The starting design is a nanobody of 119 residues, set against a DUF1877 domain-containing protein from Intrasporangiaceae.

Target sequence: MGMTVVARELDSEQLASLLADPSIANDLILDEDEDEDEDEDGSDGWLDLDKAWHGVHFLLTGAAWGTDNPLGGAVLGGREVGEDDGYGPPRLLEPDLVREVAEALGVVTDAELRARFDPEEMQRLDIYPQIWEESDILDEYLLPNVQQLRAFYVRAAAHDAAVLIVVQ

Starting nanobody: QVQLQESGGGLVQAGGSLRLSCAASGIIFEFVNVAWYRQTPGKQRERIAIITDGERIFYVDSVKGRFTISRDDAKNTMYLQMNSLIPEDTAVYYCNLLRITLSGPTDFWGRGTQVTVSS

Folding the sequences together gives this model.
Amino acid sequence: MGMTVVARELDSEQLASLLADPSIANDLILDEDEDEDEDEDGSDGWLDLDKAWHGVHFLLTGAAWGTDNPLGGAVLGGREVGEDDGYGPPRLLEPDLVREVAEALGVVTDAELRARFDPEEMQRLDIYPQIWEESDILDEYLLPNVQQLRAFYVRAAAHDAAVLIVVQ
Amino acid sequence: QVQLQESGGGLVQAGGSLRLSCAASGIIFEFVNVAWYRQTPGKQRERIAIITDGERIFYVDSVKGRFTISRDDAKNTMYLQMNSLIPEDTAVYYCNLLRITLSGPTDFWGRGTQVTVSS
Repeated sequence: MGMTVVARELDSEQLASLLADPSIANDLILDEDEDEDEDEDGSDGWLDLDKAWHGVHFLLTGAAWGTDNPLGGAVLGGREVGEDDGYGPPRLLEPDLVREVAEALGVVTDAELRARFDPEEMQRLDIYPQIWEESDILDEYLLPNVQQLRAFYVRAAAHDAAVLIVVQ
Repeated sequence: QVQLQESGGGLVQAGGSLRLSCAASGIIFEFVNVAWYRQTPGKQRERIAIITDGERIFYVDSVKGRFTISRDDAKNTMYLQMNSLIPEDTAVYYCNLLRITLSGPTDFWGRGTQVTVSS
């Protein structure tokens, strides 16, 4: 058990429904998997960052928290919508912010991400879930999740979609 | 509103044991990290034990092998079993809950319980 972050694209109709009734936010996350033939790698309208979300945020921004720039918005951005089921309410990024995030992710290099990886600092900052000193964690866990995050936002921006982020 | 209450402190001779408890209300225990801190006069609080979400446990070196942190989510209670106590363990002990959301961390603190270890 632990905090897993998932995200999905919302088309304009789904976004309108959410804005009219924010209580459906968690239902929208669940309903995507039932209604569509998604690619099993999770790359079409759906993202599962597992427990990597906080480490990914640190790699993108160099900080534990904060949304000062579009990179900080990729995982921790948006505004709260709907009900708090224990890990906080879902968060919504509207299409303009999604495009800004996608553009920022598009120019970040693996070299920059590797340069920010600092397991001692991540442990000192209590980056969830404090696994960052384990062997191969950067190459086998963190960087693949950054790549999936980037691909997700690039597709969401191309679709003019909103993004809904939920902690499970 | 979240409230935390420590119990189980007191005076104990060196070599002895104590079990501290911390009961919580107003929060669902399964959604938080739990920790014990201690503080001696004139010093900052020191985190001595933590259970993170997903069951990882960390201790500072000065208590490893002597102290055991645990939690009982059904009772909204956490514990610190303190064995082989030494006078240097004398401090006020605080329980801490850390709730993490995507908006950031929020700490909740107990009032503290005094542990005094005599020689």

Numbering runs sequentially along each chain and follows no antibody scheme. Every structure and binding outcome here comes from prediction, not measurement.

The binder's CDR3 reaches across a largely nonpolar patch. Its I100 lies against target M3 and W65, and its L102 against target W53, L76, R91 and V167, with binder R99 and S103 adding polar contacts. Binder F31 in CDR1 rests on the target's D85–Y87 loop, while in CDR2, D53 meets the target's N-terminus and Y128, and R56 pairs with target E134. Each mutant is made from the best design so far, called the reference, and compared with it.

## P105->D

The P105->D mutant looks like a step backward in predicted binding. Binder P105, in CDR3, rests on target W65, but with aspartate the complex cannot be modelled confidently. A carboxylate is probably a poor substitute for a nonpolar ring beside tryptophan.

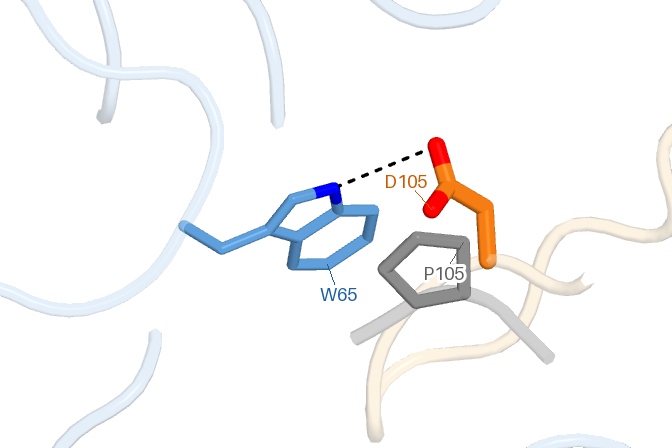
P105->D beside target W65, with the old side chain gray, the new one orange and target residues blue. Only one of the repeated predictions is pictured each time, with dashes for its possible hydrogen bonds; the text follows the consensus of the predictions, so the two can differ.

## T101->L

With T101->L applied, binding is expected to be greatly reduced. Binder T101, in CDR3, fits against target Y87 and G88, and the mutant has no reliable placement. Leucine is longer and lacks the hydroxyl, either of which could matter so close to the target's backbone.

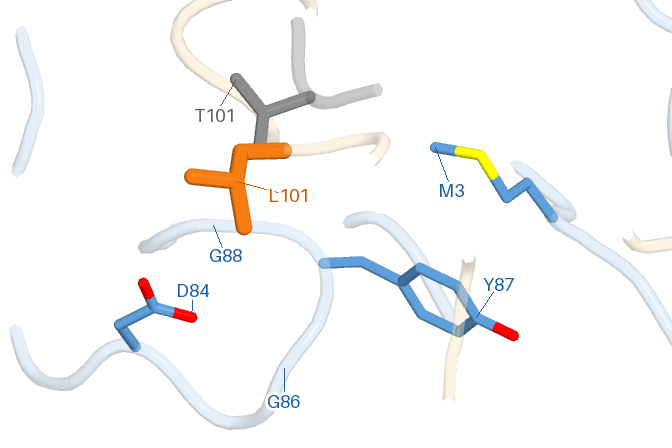
T101->L laid onto the reference pose, near target D84, G86, Y87 and G88.

## F31->L + G104->L

The F31->L + G104->L mutant is predicted to bind far worse than the reference. Binder F31 covers target D85, G86 and Y87, while binder G104 only grazes target W65. No dependable pose emerges. Losing the aromatic ring or crowding the CDR3 turn could each be responsible.

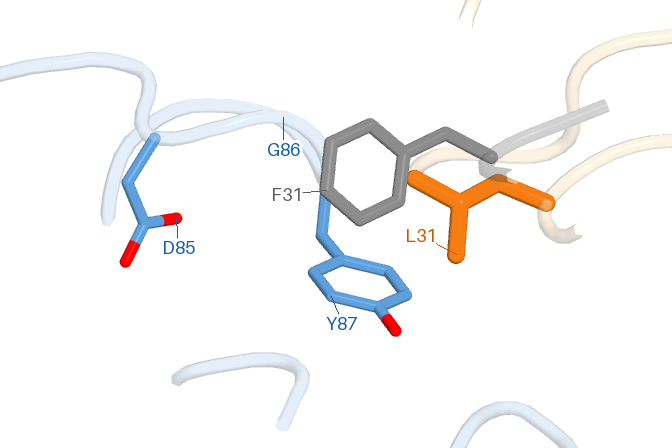
F31->L with target D85, G86 and Y87.

## D53->K

What D53->K produces in the model is much weaker binding. Binder D53 lies against target G2 and Y128, hydrogen bonding to Y128 and the M3 backbone. Lysine leaves the pose unresolved, plausibly because a long, positive side chain cannot fit this close approach.

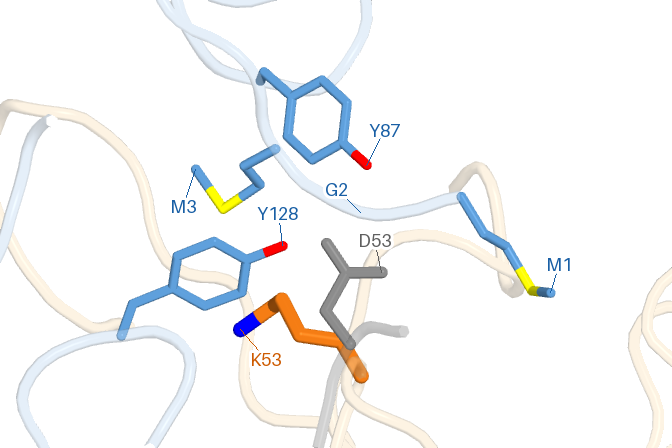
D53->K among target M1, G2, M3, Y87 and Y128.

## P105->I

Against the reference, P105->I loses heavily on predicted affinity. Isoleucine is nonpolar, yet no trustworthy pose remains to replace the proline's contact with target W65. Since aspartate also loses, proline's compact shape or its restraint on the backbone may matter more than hydrophobicity.

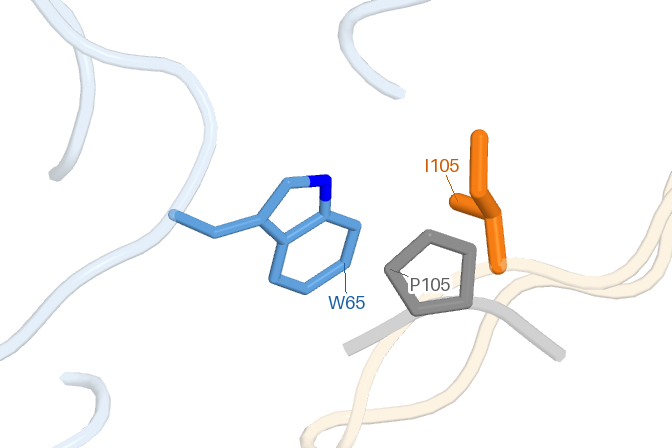
P105->I next to target W65.

## T101->W

The T101->W mutant looks like a long step backward in predicted binding. Where threonine nestles against target Y87 and G88, tryptophan yields no convincing arrangement. Its rigid indole may be hard to accommodate along this loop.

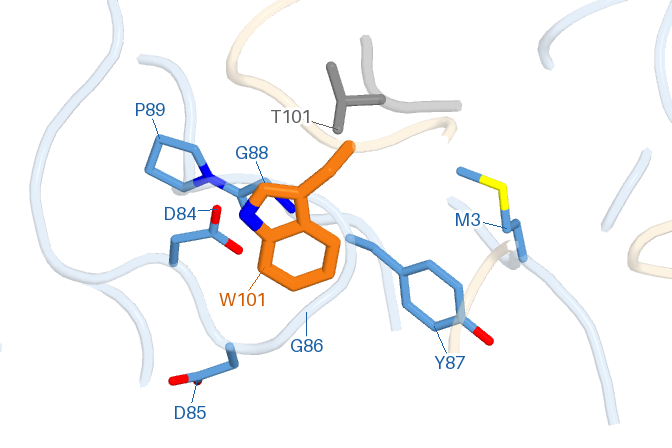
T101->W laid onto the reference pose, beside target M3 and the D84–P89 loop.

## V32->A + F58->K

With V32->A + F58->K applied, predicted binding is roughly maintained. Binder position 32, in CDR1, makes no consistent target contact either way. In CDR2, F58 only brushes target Q130, and lysine finds no steady partner. Binder F31 also loses touch with target D85. Both positions seem peripheral in this pose, and the reference stays.

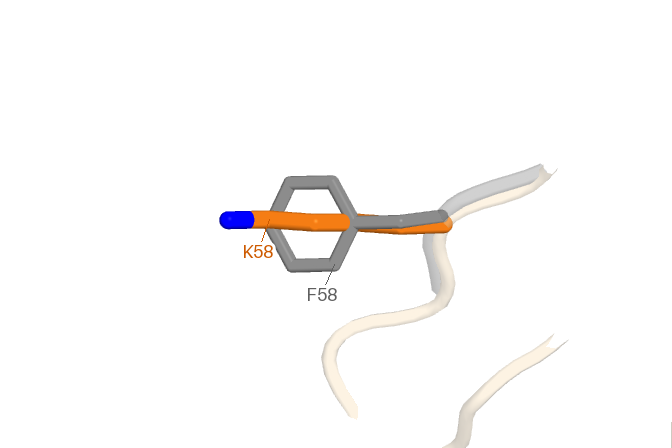
F58->K with the old binder laid onto the new pose and no target residue near enough to draw.

## I100->R

The I100->R mutant looks like a far poorer binder in the prediction. Binder I100 sits on target M3 and W65, whereas the arginine mutant cannot be placed with confidence. Pushing a charge between these nonpolar side chains is likely costly.

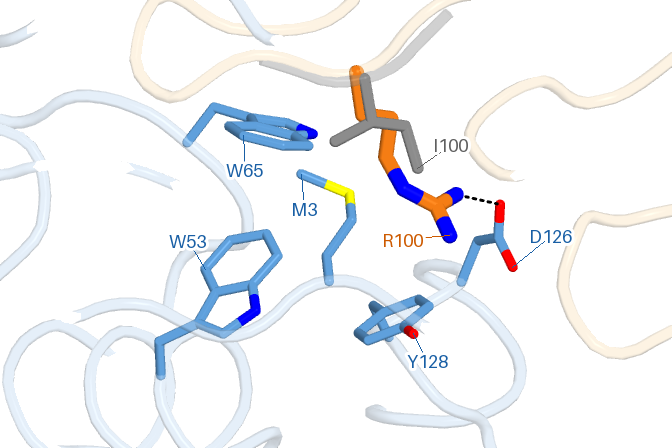
I100->R with target M3, W53, W65, D126 and Y128.

## R56->H + F58->I

What R56->H + F58->I produces is tighter predicted binding. Binder position 56 trades its salt bridge with target E134 for a hydrogen bond to the Q130 backbone, and I58 packs against Q130, which phenylalanine only skimmed. Elsewhere, binder E30 gains contact with target M1, and binder F31 leaves target D85. The smaller side chains may let CDR2 settle closer, though neither can be credited alone. Both are carried into the new reference.

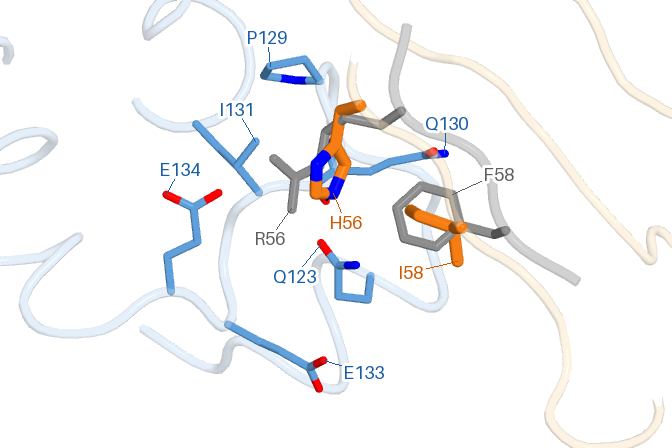
R56->H + F58->I near target P129, Q130, I131 and E134.

## T101->R

Against the new reference, T101->R loses on predicted affinity. Arginine keeps the packing on target Y87 and G88 and forms a salt bridge with target D84. However, binder R99 loses its own bridge to D84, and binder E30 and G54 lose contact with target M1. A long, flexible side chain can apparently fit, but its new bridge comes at a neighbor's expense.

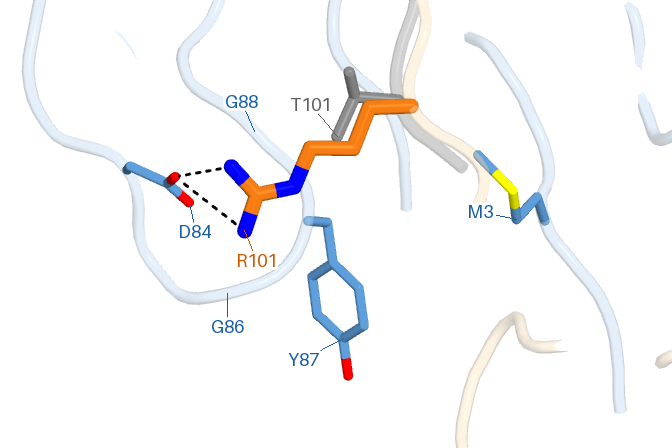
T101->R with target D84, G86, Y87 and G88.

## L102->M

The L102->M mutant looks like a major setback for predicted binding. Binder L102 fills a pocket bounded by target W53 on a helix, L76 on a loop, and R91 and V167 on strands. Methionine gives no credible pose despite similar size and hydrophobicity, suggesting that leucine's branched shape matters.

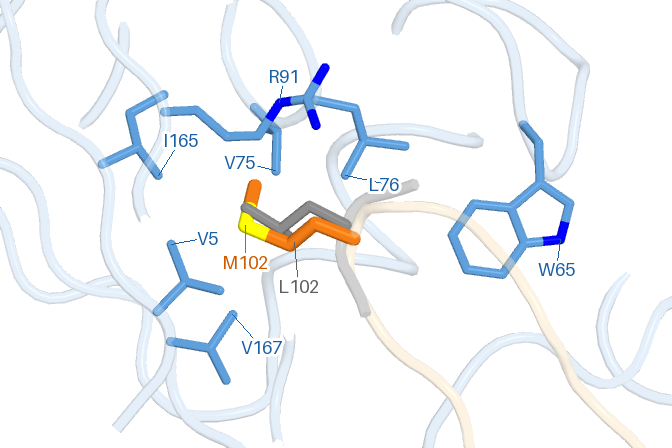
L102->M among target V5, W65, L76, R91 and V167.

## D53->T

With D53->T applied, binding is predicted to be reduced. In the current reference, binder D53 lies against target K51 and P129 and forms a salt bridge with K51. Threonine keeps none of this and hydrogen bonds to target Y128. It may give up the charge pairing while still taking up scarce room.

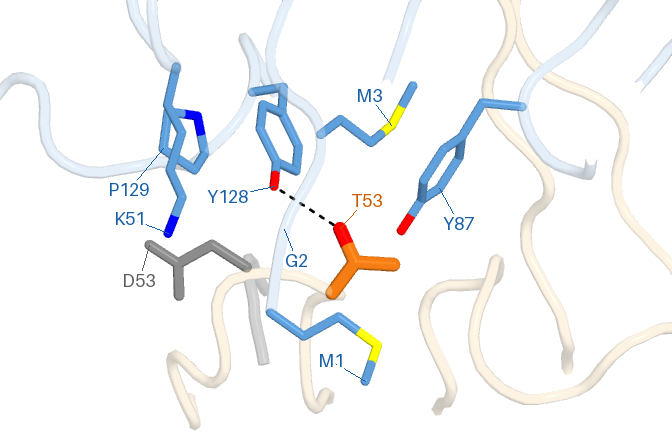
D53->T near target M3, K51, Y128 and P129.

## H56->F

The H56->F mutant is expected to bind worse than the reference. Binder H56 hydrogen bonds to the backbone of target Q130, while phenylalanine makes no lasting contact. A ring without polar atoms cannot supply that bond, which probably explains the loss.

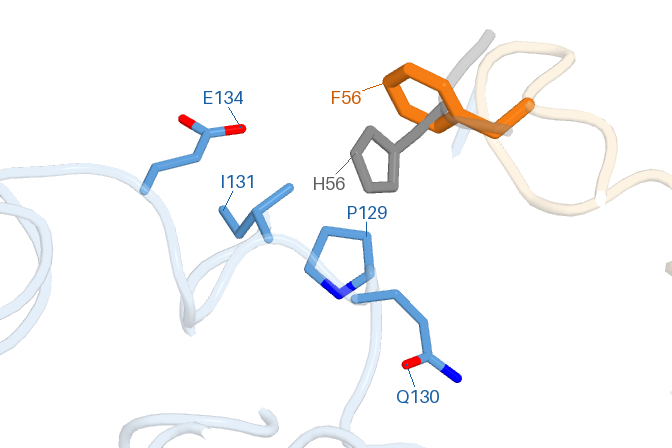
H56->F beside target P129, Q130, I131 and E134.

## F31->G + T101->I

What F31->G + T101->I produces is much weaker computed binding. Binder F31 meets target G86 and Y87, and binder T101 meets target Y87 and G88. The mutant has no well-defined pose. Removing the ring and the hydroxyl together may undo the hold on this loop, but their shares cannot be separated.

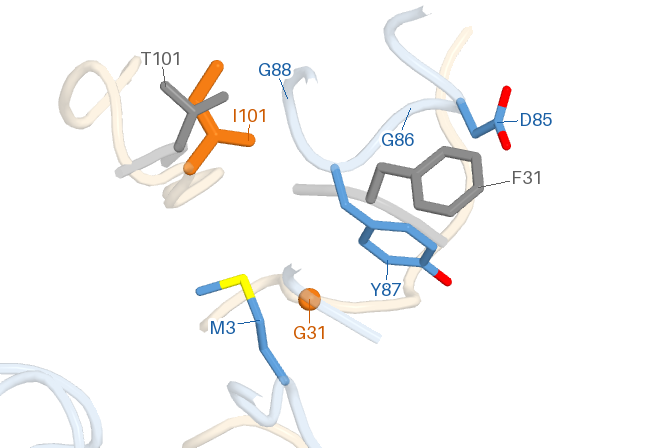
F31->G + T101->I along target D85, G86, Y87 and G88.

## T52->G + S103->H

Against the reference, T52->G + S103->H loses by a wide margin on predicted affinity. Binder T52 hydrogen bonds to the backbone of target P129, and binder S103 to target E80 and R91. With both hydroxyls gone, the placement becomes uncertain. Histidine may be too bulky for serine's site, though the CDR2 replacement could contribute as well.

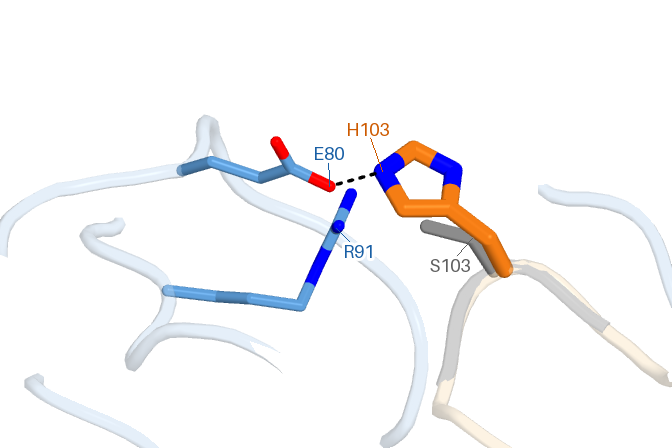
S103->H with target E80 and R91.

## L102->P + G104->N

The L102->P + G104->N mutant looks like a large step backward in the prediction. Binder L102 occupies the pocket by target W53, L76, R91 and V167, and binder G104 lightly touches target W65. The mutant finds no reliable fit. Proline would fill the pocket poorly, and either replacement might distort the CDR3 turn.

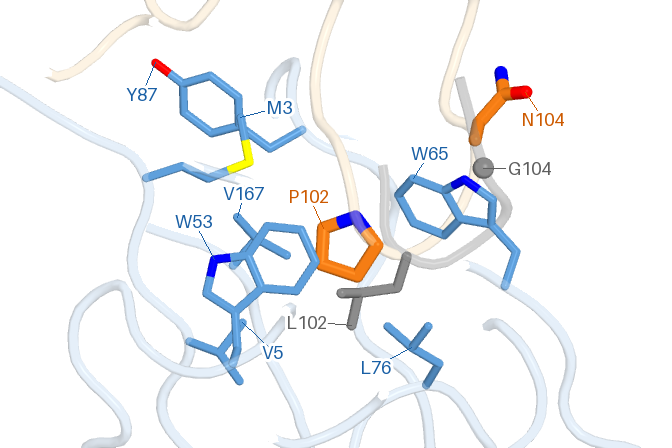
L102->P + G104->N near target W53, W65, L76 and V167.

## N33->E

With N33->E applied, binding is predicted to be greatly enhanced. In CDR1, asparagine hardly reaches target Y128, whereas the longer glutamate packs against it. Binder E30 loses its contact with target M1. The extra reach probably helps, although the contacts do not fully explain so large a gain. This mutant becomes the reference.

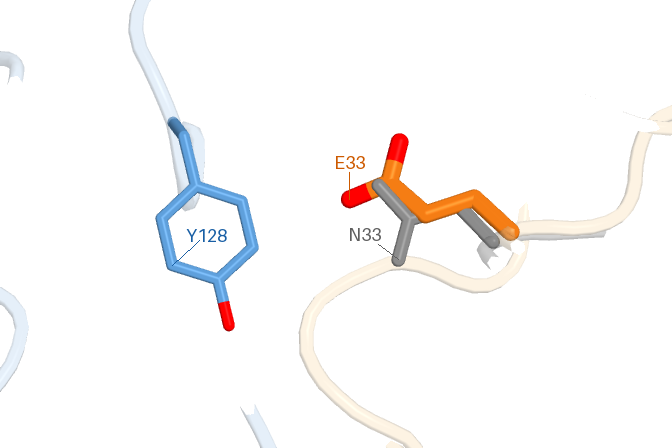
N33->E beside target Y128.

## D53->G

The D53->G mutant looks like a better binder in the model. Aspartate's salt bridge with target K51, packing on K51 and P129, and hydrogen bond to Y128 give way to a bond from the glycine backbone to K51. Elsewhere, the backbone of binder E30 bonds to target Y87, and binder H56 packs on target I131.

Lysine and threonine both lose here, so the benefit may lie in having no side chain, which lets the loops reseat. Only glycine is tested alongside binder E33, however, and the gain could depend on it. The replacement is kept.

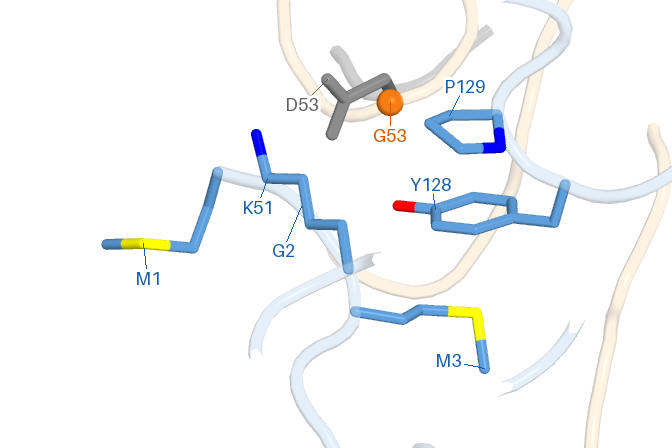
D53->G with target M1, M3, K51, Y128 and P129.

## What this target asks of a binder

The best design overall carries N33->E + D53->G + R56->H + F58->I. It has a confidently modelled interface and is predicted to bind far better than the start.

Final nanobody: QVQLQESGGGLVQAGGSLRLSCAASGIIFEFVEVAWYRQTPGKQRERIAIITGGEHIIYVDSVKGRFTISRDDAKNTMYLQMNSLIPEDTAVYYCNLLRITLSGPTDFWGRGTQVTVSS

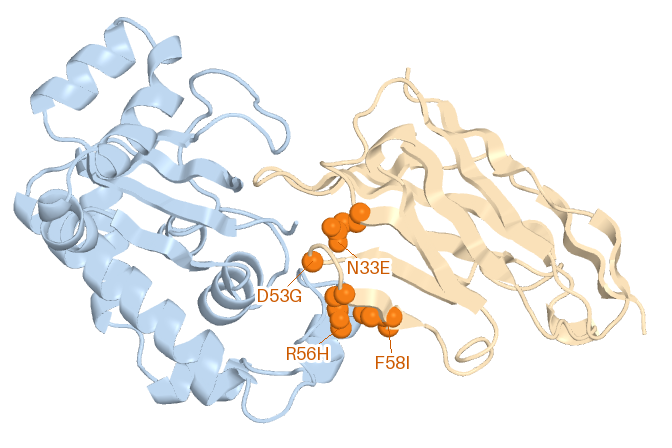
The final complex, with the target pale blue, the binder pale orange and side chains that differ from the start as orange spheres.

The predictions favor keeping CDR3 intact. Binder I100 supplies a nonpolar side chain for target M3, W53 and W65, L102 a branched one for the neighboring pocket, and P105 a compact ring against W65. Small, polar T101 suits target Y87 and G88. Binder R99 pairs with target D84, S103 bonds to target E80 and R91, and F31 in CDR1 covers target G86 and Y87. R99 is never varied, and F31, S103 and G104 only in paired replacements, so their individual importance is less certain.

The predicted gains lie mainly around the target's Y128–I131 loop. They favor glutamate at binder 33 to reach target Y128, glycine at binder 53 beside target K51, and histidine with isoleucine at binder 56 and 58, against target I131 and Q130. Framework R47 also meets target D126 and Q130 in the final model.

The predictions discourage charge at binder 100 or 105, larger side chains at 101, lysine or threonine at 53, and phenylalanine at 56. Even methionine for L102 fares badly, and a new salt bridge can cost an existing one. On this surface, the models appear to reward close fit more than added bulk or charge.